Q: The target is a DUF1616 domain-containing protein from Haloquadratum walsbyi: MLLAAIMSTGYLAMNPGLTTAAHSEFFIDPAEPQTNTTTTASYPDRLQPNATTNVTLGIGNHEHQSFSYRITVVWNETTTQSHQLRLADNETRLYPVQLEAPSEPARYRVQFQLYKQNETNPALQTRLFIRVNETATTPR

The starting binder is a nanobody, numbered sequentially rather than by an antibody scheme: EVQLVESGGGQVETGGSLRLSCQASGSTSSINQVAWFRQRPGKEREFVATINLDYGSTTYGSSVKGRFTISRDNAKSTVYLQMNSLKPEDTAVYYCYAISDSGRSWGQGTQVTVSS

Folding the sequences together gives this model.
């Protein structure tokens, strides 16, 4: 019973995150390389109606085991996409998502929500704002 | 709009340390993510570190993990990159990058030179 009562080895085995707290990471990959242009971001903050763009999300798994994740893409209040992926422990994955702008001109909040395993509430979120321009032939 | 100004670059010997600062101005309360990138001579810009300002979570590029630390001071609208155990391979222009409600912004960069 000595091993079970006071053992650091048993305690670490039962709490593998004691030296590094278990967590997940979720971020927008900040940039595509823009080696010959101004300092603007690679994906645009303005789109024409129905245009598409790509956004790369980063997901990091530091939960000390293989983890399943679900990512939703939400334009204002409307969920438009759901993605599932599984990461090994200590894996960081860059995951491209194609966004399609709505037809209605407006300034949209595009929210990305990360769900862990079977959880029904998002564990992490991040966001972009994208302006969908009025329907015009002149680019902005 | 968000403007970013990097500072703290300079010359340091191998094994030394530097702390870079990225000070934001403008619509700073809307910034949700800040990152550092670097461009080594003759190379494309590469990811160094990022911090999610809503949760404080951080992620690092494999070449700097364990040596560099990204942190923030929200009161000063400033994000830091503490660079320890510097190597000649860390010689680069370091750029700050932010995602905010008004879009994406880059700073002008600050030079870091690590001598043998």
């Amino acid at each position: 019973m000595l091993l079970a009562a006071i053992m650091s080895t048993g305690y670490l085995a039962m709490n593998p995150g004691l030296t590094t707290a278990a967590h997940s990471e979720f971020f927008i990959d900040p940039a595509e390389p823009q080696t010959n242009t101004t300092t603007t971001a690679s994906y645009p903050d303005r789109l024409q109606p129905n245009a598409t763009t790509n956004v790369t999300l980063g997901i990091g798994n530091h939960e000390h085991q293989s983890f399943s994740y679900r990512i939703t893409v939400v334009w204002n209040e409307t969920t438009t996409q759901s993605h599932q992926l599984r990461l090994a422990d200590n894996e960081t994955r860059l995951y491209p998502v194609q966004l399609e702008a709505p037809s209605e001109p407006a300034r949209y909040r595009v929210q990305f929500q990360l769900y862990k395993q079977n959880e029904t509430n998002p564990a992490l979120q991040t966001r972009l704002f994208i302006r969908v321009n009025e329907t015009a032939t002149t680019p902005r | 709009e968000v403007q970013l100004v990097e500072s703290g670059g300079g010359q340091v010997e191998t094994g030394g340390s530097l702390r870079l600062s990225c000070q934001a101005s403008g619509s700073t309360s809307s910034i949700n993510q800040v990152a550092w990138f670097r461009q080594r001579p003759g190379k494309e810009r590469e990811f160094v570190a990022t911090i999610n300002l809503d949760y404080g979570s951080t992620t690092y590029g494999s070449s700097v993990k364990g040596r560099f630390t990204i942190s923030r001071d929200n009161a000063k609208s400033t994000v830091y990159l503490q660079m320890n155990s510097l190597k000649p391979e860390d010689t680069a222009v370091y750029y700050c990058y932010a995602i905010s409600d008004s879009g994406r912004s880059w700073g002008q960069g600050t030079q870091v030179t690590v001598s043998s």

Where do they meet?

A: Mainly along the target's strands around E25 to I28 and L124 to F129, and the loops holding P30 and Y43. All three of the binder's CDR loops take part, along with its framework residue F37. Every structure, gain, loss and neutral effect described here is a computational estimate, not a measurement.

Q: What does G103R do in the binder's CDR3?

A: It is predicted to be very damaging. G103 only grazes target D45, and with arginine there the binder has no reliable placement. An opposite charge nearby evidently isn't enough; the loop may need glycine's small size or flexibility.

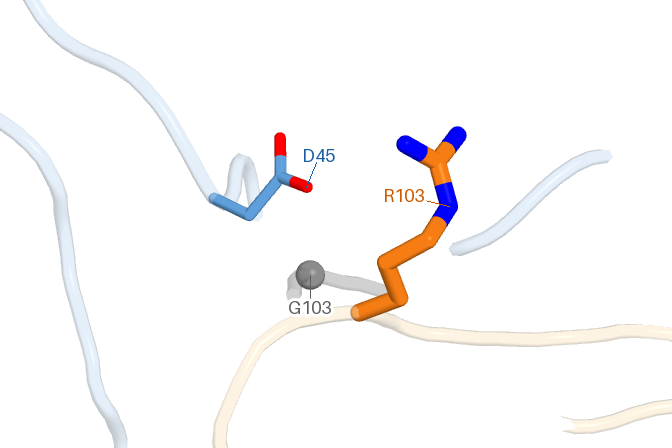
G103R near target D45, with the old residue in gray, the new side chain in orange and the target's residues in blue. Dashes in these pictures mark polar contacts in a single prediction; only those that persist from model to model count as bonds in the text.

Q: What about N32D, I99L and R104E together?

A: This mutant is expected to be a much weaker binder. In the starting design, N32 hydrogen-bonds to target T126 and the backbone of R127, I99 rests on target I28, and R104 lies against target A41 and Y43. No convincing complex emerges afterward. The shift toward negative charge may be responsible, but the mutations' effects can't be separated.

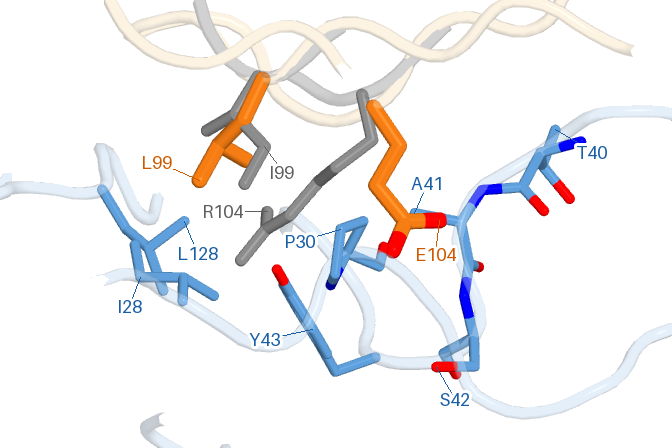
R104E and I99L, overlaid on the earlier pose, near target I28, P30, A41 and Y43.

Q: And D54N, in CDR2?

A: That is predicted to be damaging. D54 forms a salt bridge with target R127, whereas the neutral asparagine finds no lasting partner. The binder also shifts, and its F37 loses touch with target A31. Removing the charge plausibly unsettles this arrangement.

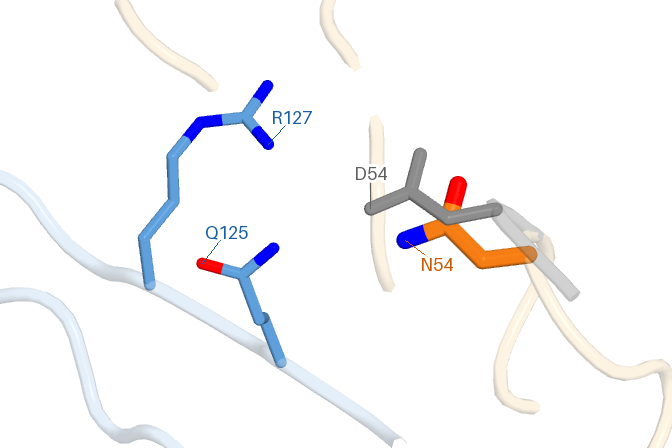
D54N beside target Q125 and R127.

Q: How does T50A fare?

A: A weaker binder is expected. T50 sits against the ring of target F27, which alanine seems too short to reach. Elsewhere, the hydrogen bond from binder N32 to target T126 disappears.

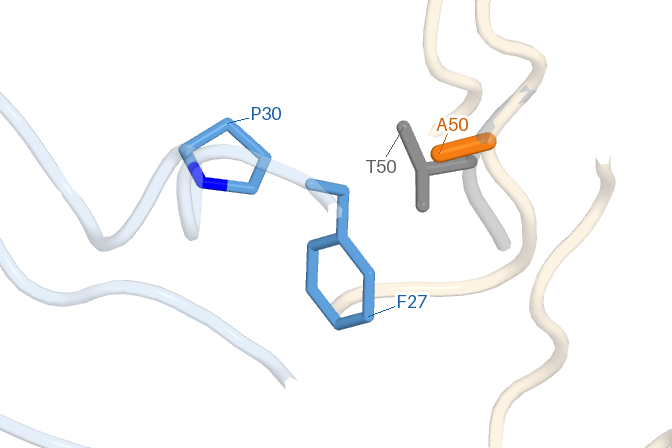
T50A with target F27 and P30.

Q: What happens with D101M, in CDR3?

A: It is predicted to be damaging. D101 pairs its charge with target R127 and leans on target F129, while the methionine mutant can't be placed with confidence. Methionine could in principle suit an aromatic neighbor, but it can't replace a salt bridge, which may explain the loss.

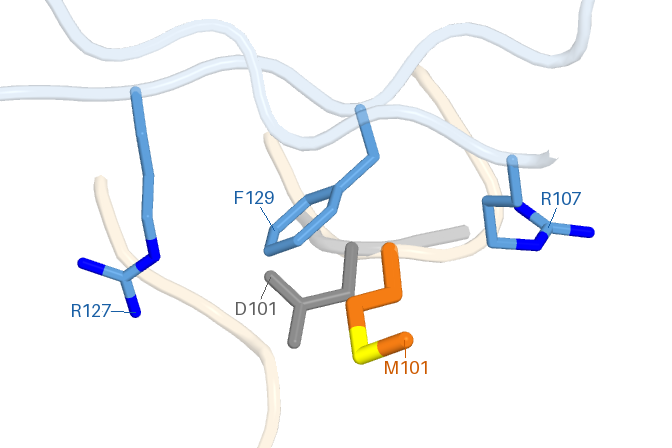
D101M among target R107, R127 and F129.

Q: Suppose T58I, T59S and Y97S are combined?

A: The result is expected to be a far weaker binder. T58 only brushes target E25, but T59 hydrogen-bonds to it and lies against both it and target F27. Y97 covers target P30 and A41 and hydrogen-bonds to the P30 backbone. The mutant has no dependable binding geometry, perhaps because the small serines give up too much contact surface.

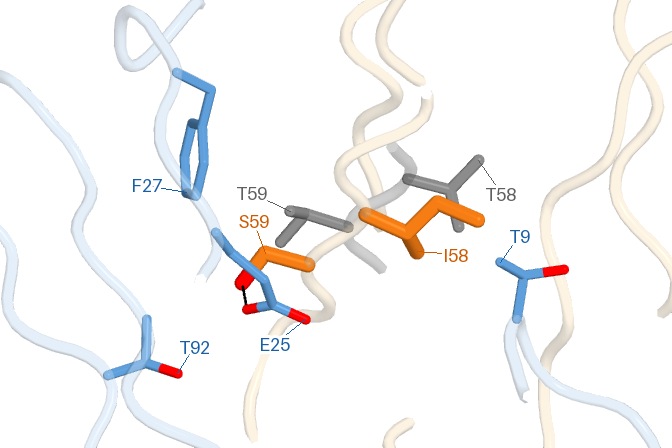
T59S and T58I, with target residues including E25 and F27.

Q: What about T59V by itself?

A: It is predicted to be tolerated, with no clear gain, so the starting sequence remains the best design so far. Valine loses threonine's hydrogen bond to target E25 but still fits against E25 and F27. The two side chains are similarly branched, suggesting that shape matters more here than the hydroxyl.

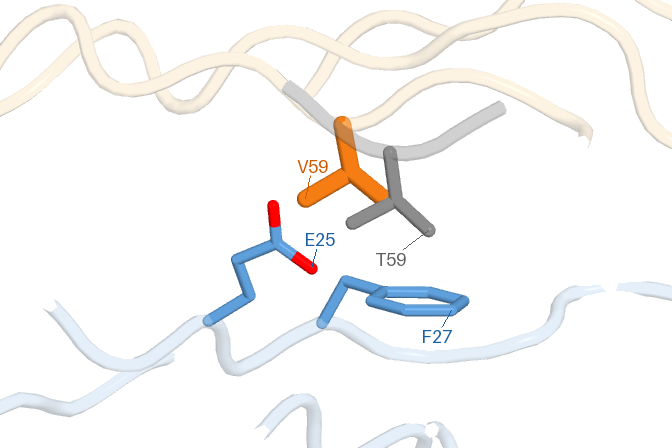
T59V against target E25 and F27.

Q: What comes of D54E, S57I and Y97H?

A: This mutant is expected to be a stronger binder and becomes the best design so far, with all three mutations carried forward. S57 has no stable contact, whereas I57 reaches target E25 and L124. E54 gives up the salt bridge to target R127 and merely skims Q125. H97 stays on target P30 but loses tyrosine's hydrogen bond and its contact with target A41. The added isoleucine surface may outweigh those losses, though no mutant isolates it.

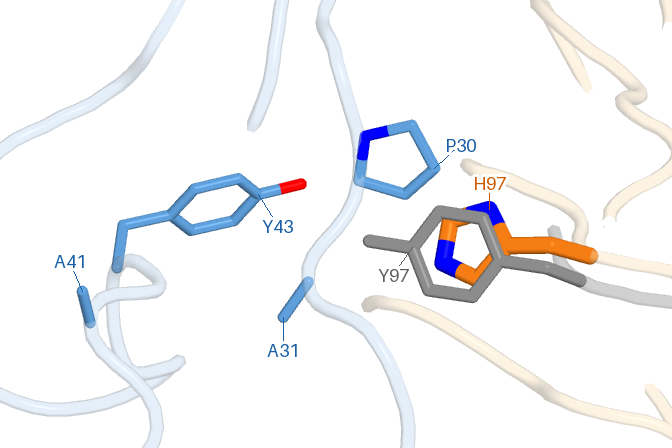
Y97H near target P30, A31, A41 and Y43.

Q: On that background, what does R104E do alone?

A: It is predicted to be severely damaging. In this design, R104 lies along target Y43, hydrogen-bonds to its backbone and forms a salt bridge with target D45. Glutamate leaves no credible docked arrangement, probably because it turns attraction to D45 into repulsion.

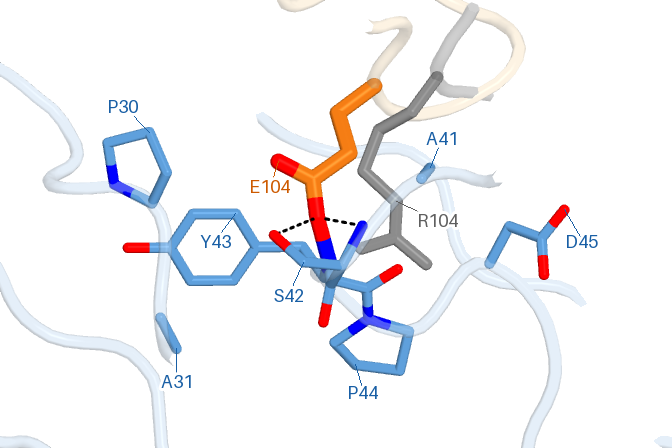
R104E beside the target's stretch from A41 to D45.

Q: And N52D, Y55D and T59S together?

A: A much weaker binder is expected. N52 lightly touches target F26 and Q125, Y55 rests on target L124 and hydrogen-bonds to the Q125 backbone, and T59 engages target E25 and F27. The mutant's position on the target is uncertain. Losing the aromatic ring, crowding acids around binder E54 and shortening residue 59 could each contribute.

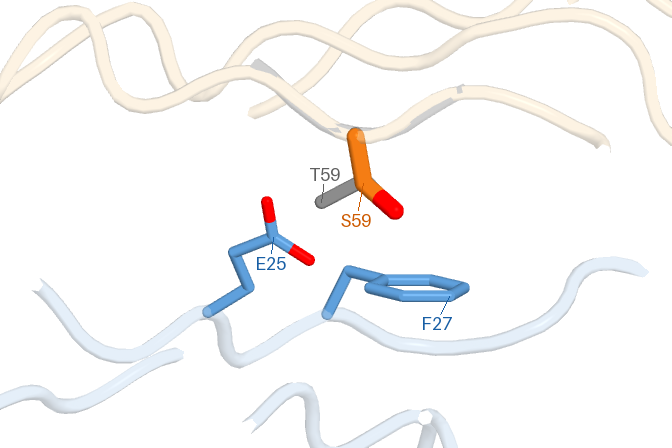
T59S, superimposed on the earlier pose, with target E25 and F27.

Q: What is the effect of T50S?

A: It is predicted to be highly damaging. Serine keeps the hydroxyl but lacks threonine's methyl group, and no trustworthy complex is found. Taken with the alanine mutant, this suggests that position 50 needs enough nonpolar bulk to meet target F27.

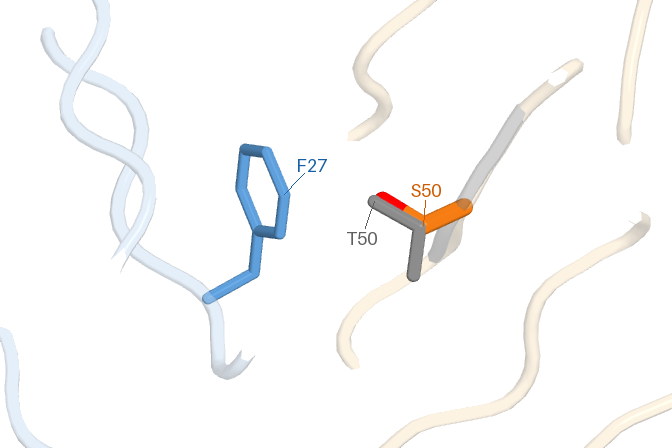
T50S, laid onto the earlier pose, beside target F27.

Q: How about I99L, D101T and S102R, all in CDR3?

A: That mutant is expected to be a far weaker binder. Beforehand, I99 contacts target I28, and S102 grazes target R107. D101 makes a backbone hydrogen bond to R107 while bridging to target R127 and touching F129. The mutant has no reliable placement. Removing an acid and adding an arginine near the target's arginines is a plausible cause, though the blame can't be divided.

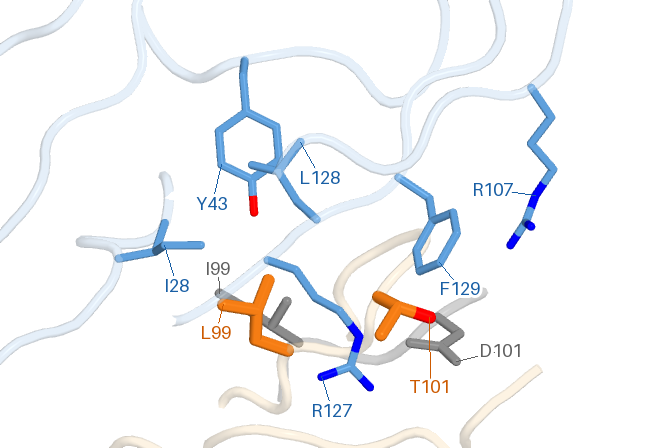
I99L and D101T, overlaid on the earlier pose, near target I28, R107, R127 and F129.

Q: What does N52L do?

A: It is predicted to be strongly advantageous, and it joins the best design so far. The contacts don't explain so large a gain. Asparagine brushes target F26 and Q125, leucine adds only a faint touch on T126, and binder I57 loses its contact with target L124. One possibility is that a nonpolar side chain is easier to shield from water here.

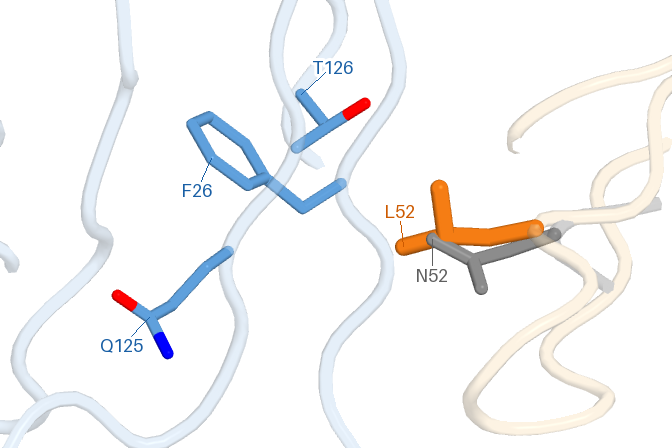
N52L near target F26, Q125 and T126.

Q: And T50V?

A: A stronger binder is expected, so this mutation is kept too. Valine sits on target F27 as threonine does, although binder Q33 no longer touches that ring. Swapping the hydroxyl for a methyl keeps the branched shape and probably suits the aromatic surface better, consistent with the losses for the smaller alanine and serine.

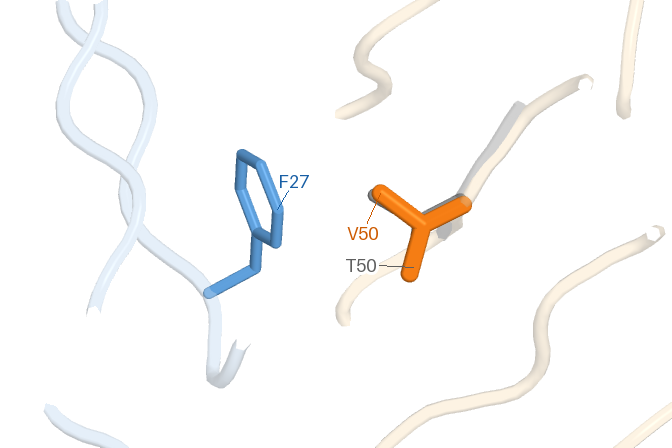
T50V against target F27.

Q: What does I99L do on its own?

A: It is predicted to be tolerated, but is not carried forward. Leucine preserves the contact with target I28 and also reaches Y43, with little overall change. This hints that the accompanying mutations drive the losses in the earlier mutants containing I99L, though their backgrounds differ.

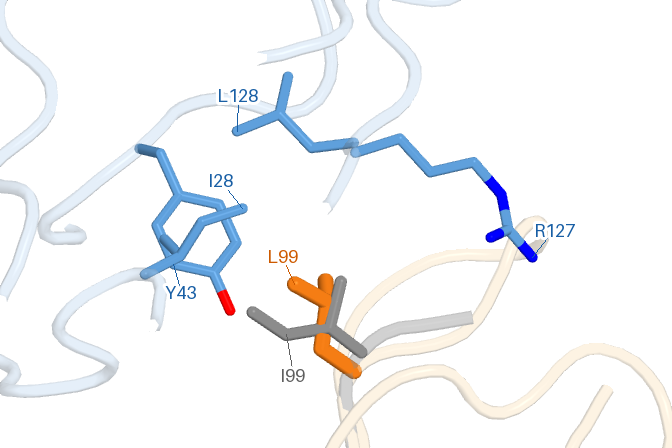
I99L among target I28, Y43, R127 and L128.

Q: What if L52N restores the original asparagine?

A: The reversal is predicted to be damaging. That is despite asparagine replacing leucine's light contacts with a hydrogen bond to the backbone of target F26, and binder I57 regaining target L124. A hydrogen bond may not repay the cost of stripping water from a polar group. Leucine stays.

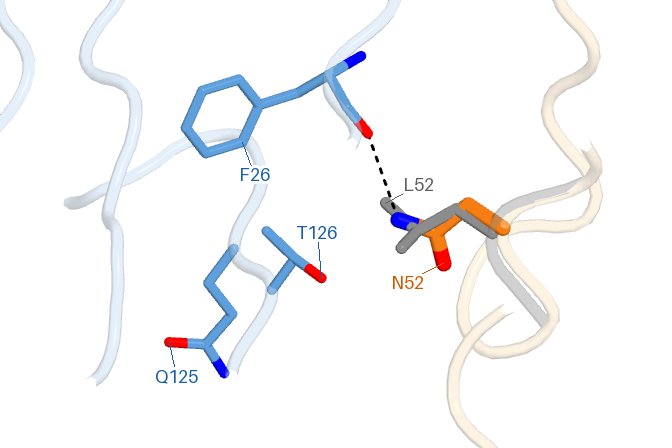
L52N beside target F26, Q125 and T126.

Q: And L52N combined with I99L and S102N?

A: This is expected to be a much weaker binder. Positions 52 and 102 keep their faint contacts, while residue 99 moves from target I28 to Y43 and L128. Binder H97 loses target P30, even as binder Q33 gains a hydrogen bond to target Y43 and binder R45 reaches target T38 and the T39 backbone. L52N probably accounts for part of the loss, and the rearrangement may add to it.

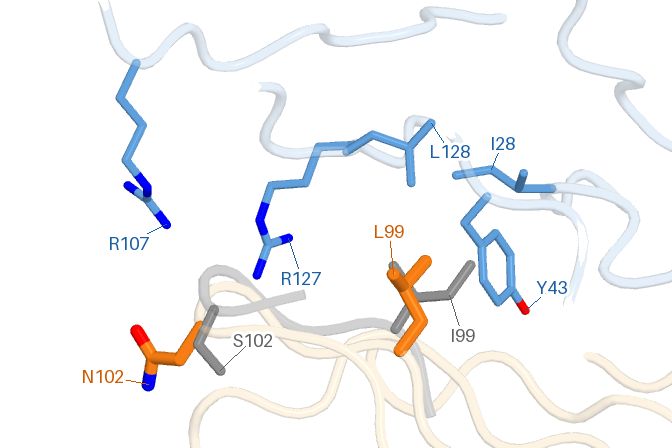
I99L and S102N with target I28, Y43, R107 and L128.

Q: How does T58A fare?

A: It is predicted to be essentially neutral, and the best design so far keeps T58. Either residue only skims target E25. Binder T59 no longer nestles against E25, apparently at little cost.

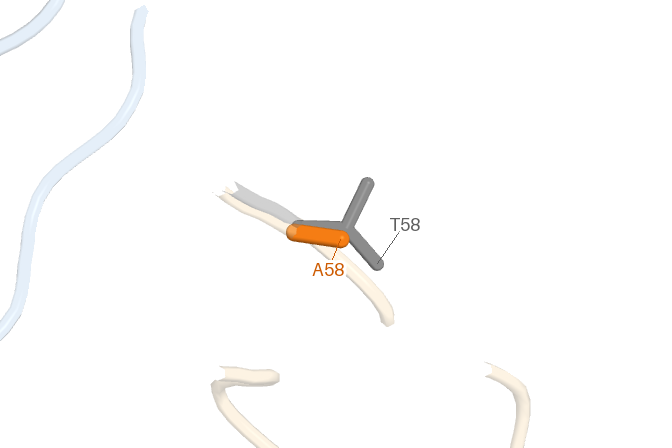
T58A, with no target residue close enough to be drawn.

Q: Which design is best overall?

A: The one carrying T50V, N52L, D54E, S57I and Y97H. It has a confidently modelled interface and is expected to be a much stronger binder than the start. Its sequence is: EVQLVESGGGQVETGGSLRLSCQASGSTSSINQVAWFRQRPGKEREFVAVILLEYGITTYGSSVKGRFTISRDNAKSTVYLQMNSLKPEDTAVYYCHAISDSGRSWGQGTQVTVSS

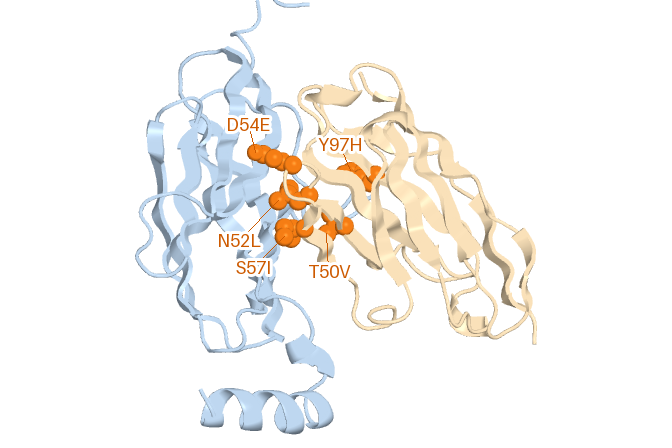
The whole final complex, with the target in pale blue, the binder in pale orange and the side chains that differ from the start as orange spheres.

Q: What does this target want from a binder?

A: The predictions favor nonpolar side chains in CDR2, facing the target's strands. The clearest cases are valine at binder position 50, against target F27, and leucine at 52. Isoleucine at 57 is supported only as part of a combination. Position 59 accepts threonine or valine, and position 99, over target I28, accepts isoleucine or leucine.

They also favor complementary charges: binder D101 with target R127, binder R104 with target D45 and, in the final model, the binder's framework R45 with target E32. Binder N32, Q33 and Y55 hydrogen-bond to the target's backbone, while the rings of binder F37 and H97 cover target P30, though none of these five is tested alone.

The predictions argue against shrinking position 50, returning 52 to asparagine, removing the acid at 101, putting arginine in place of G103 or reversing the charge at 104.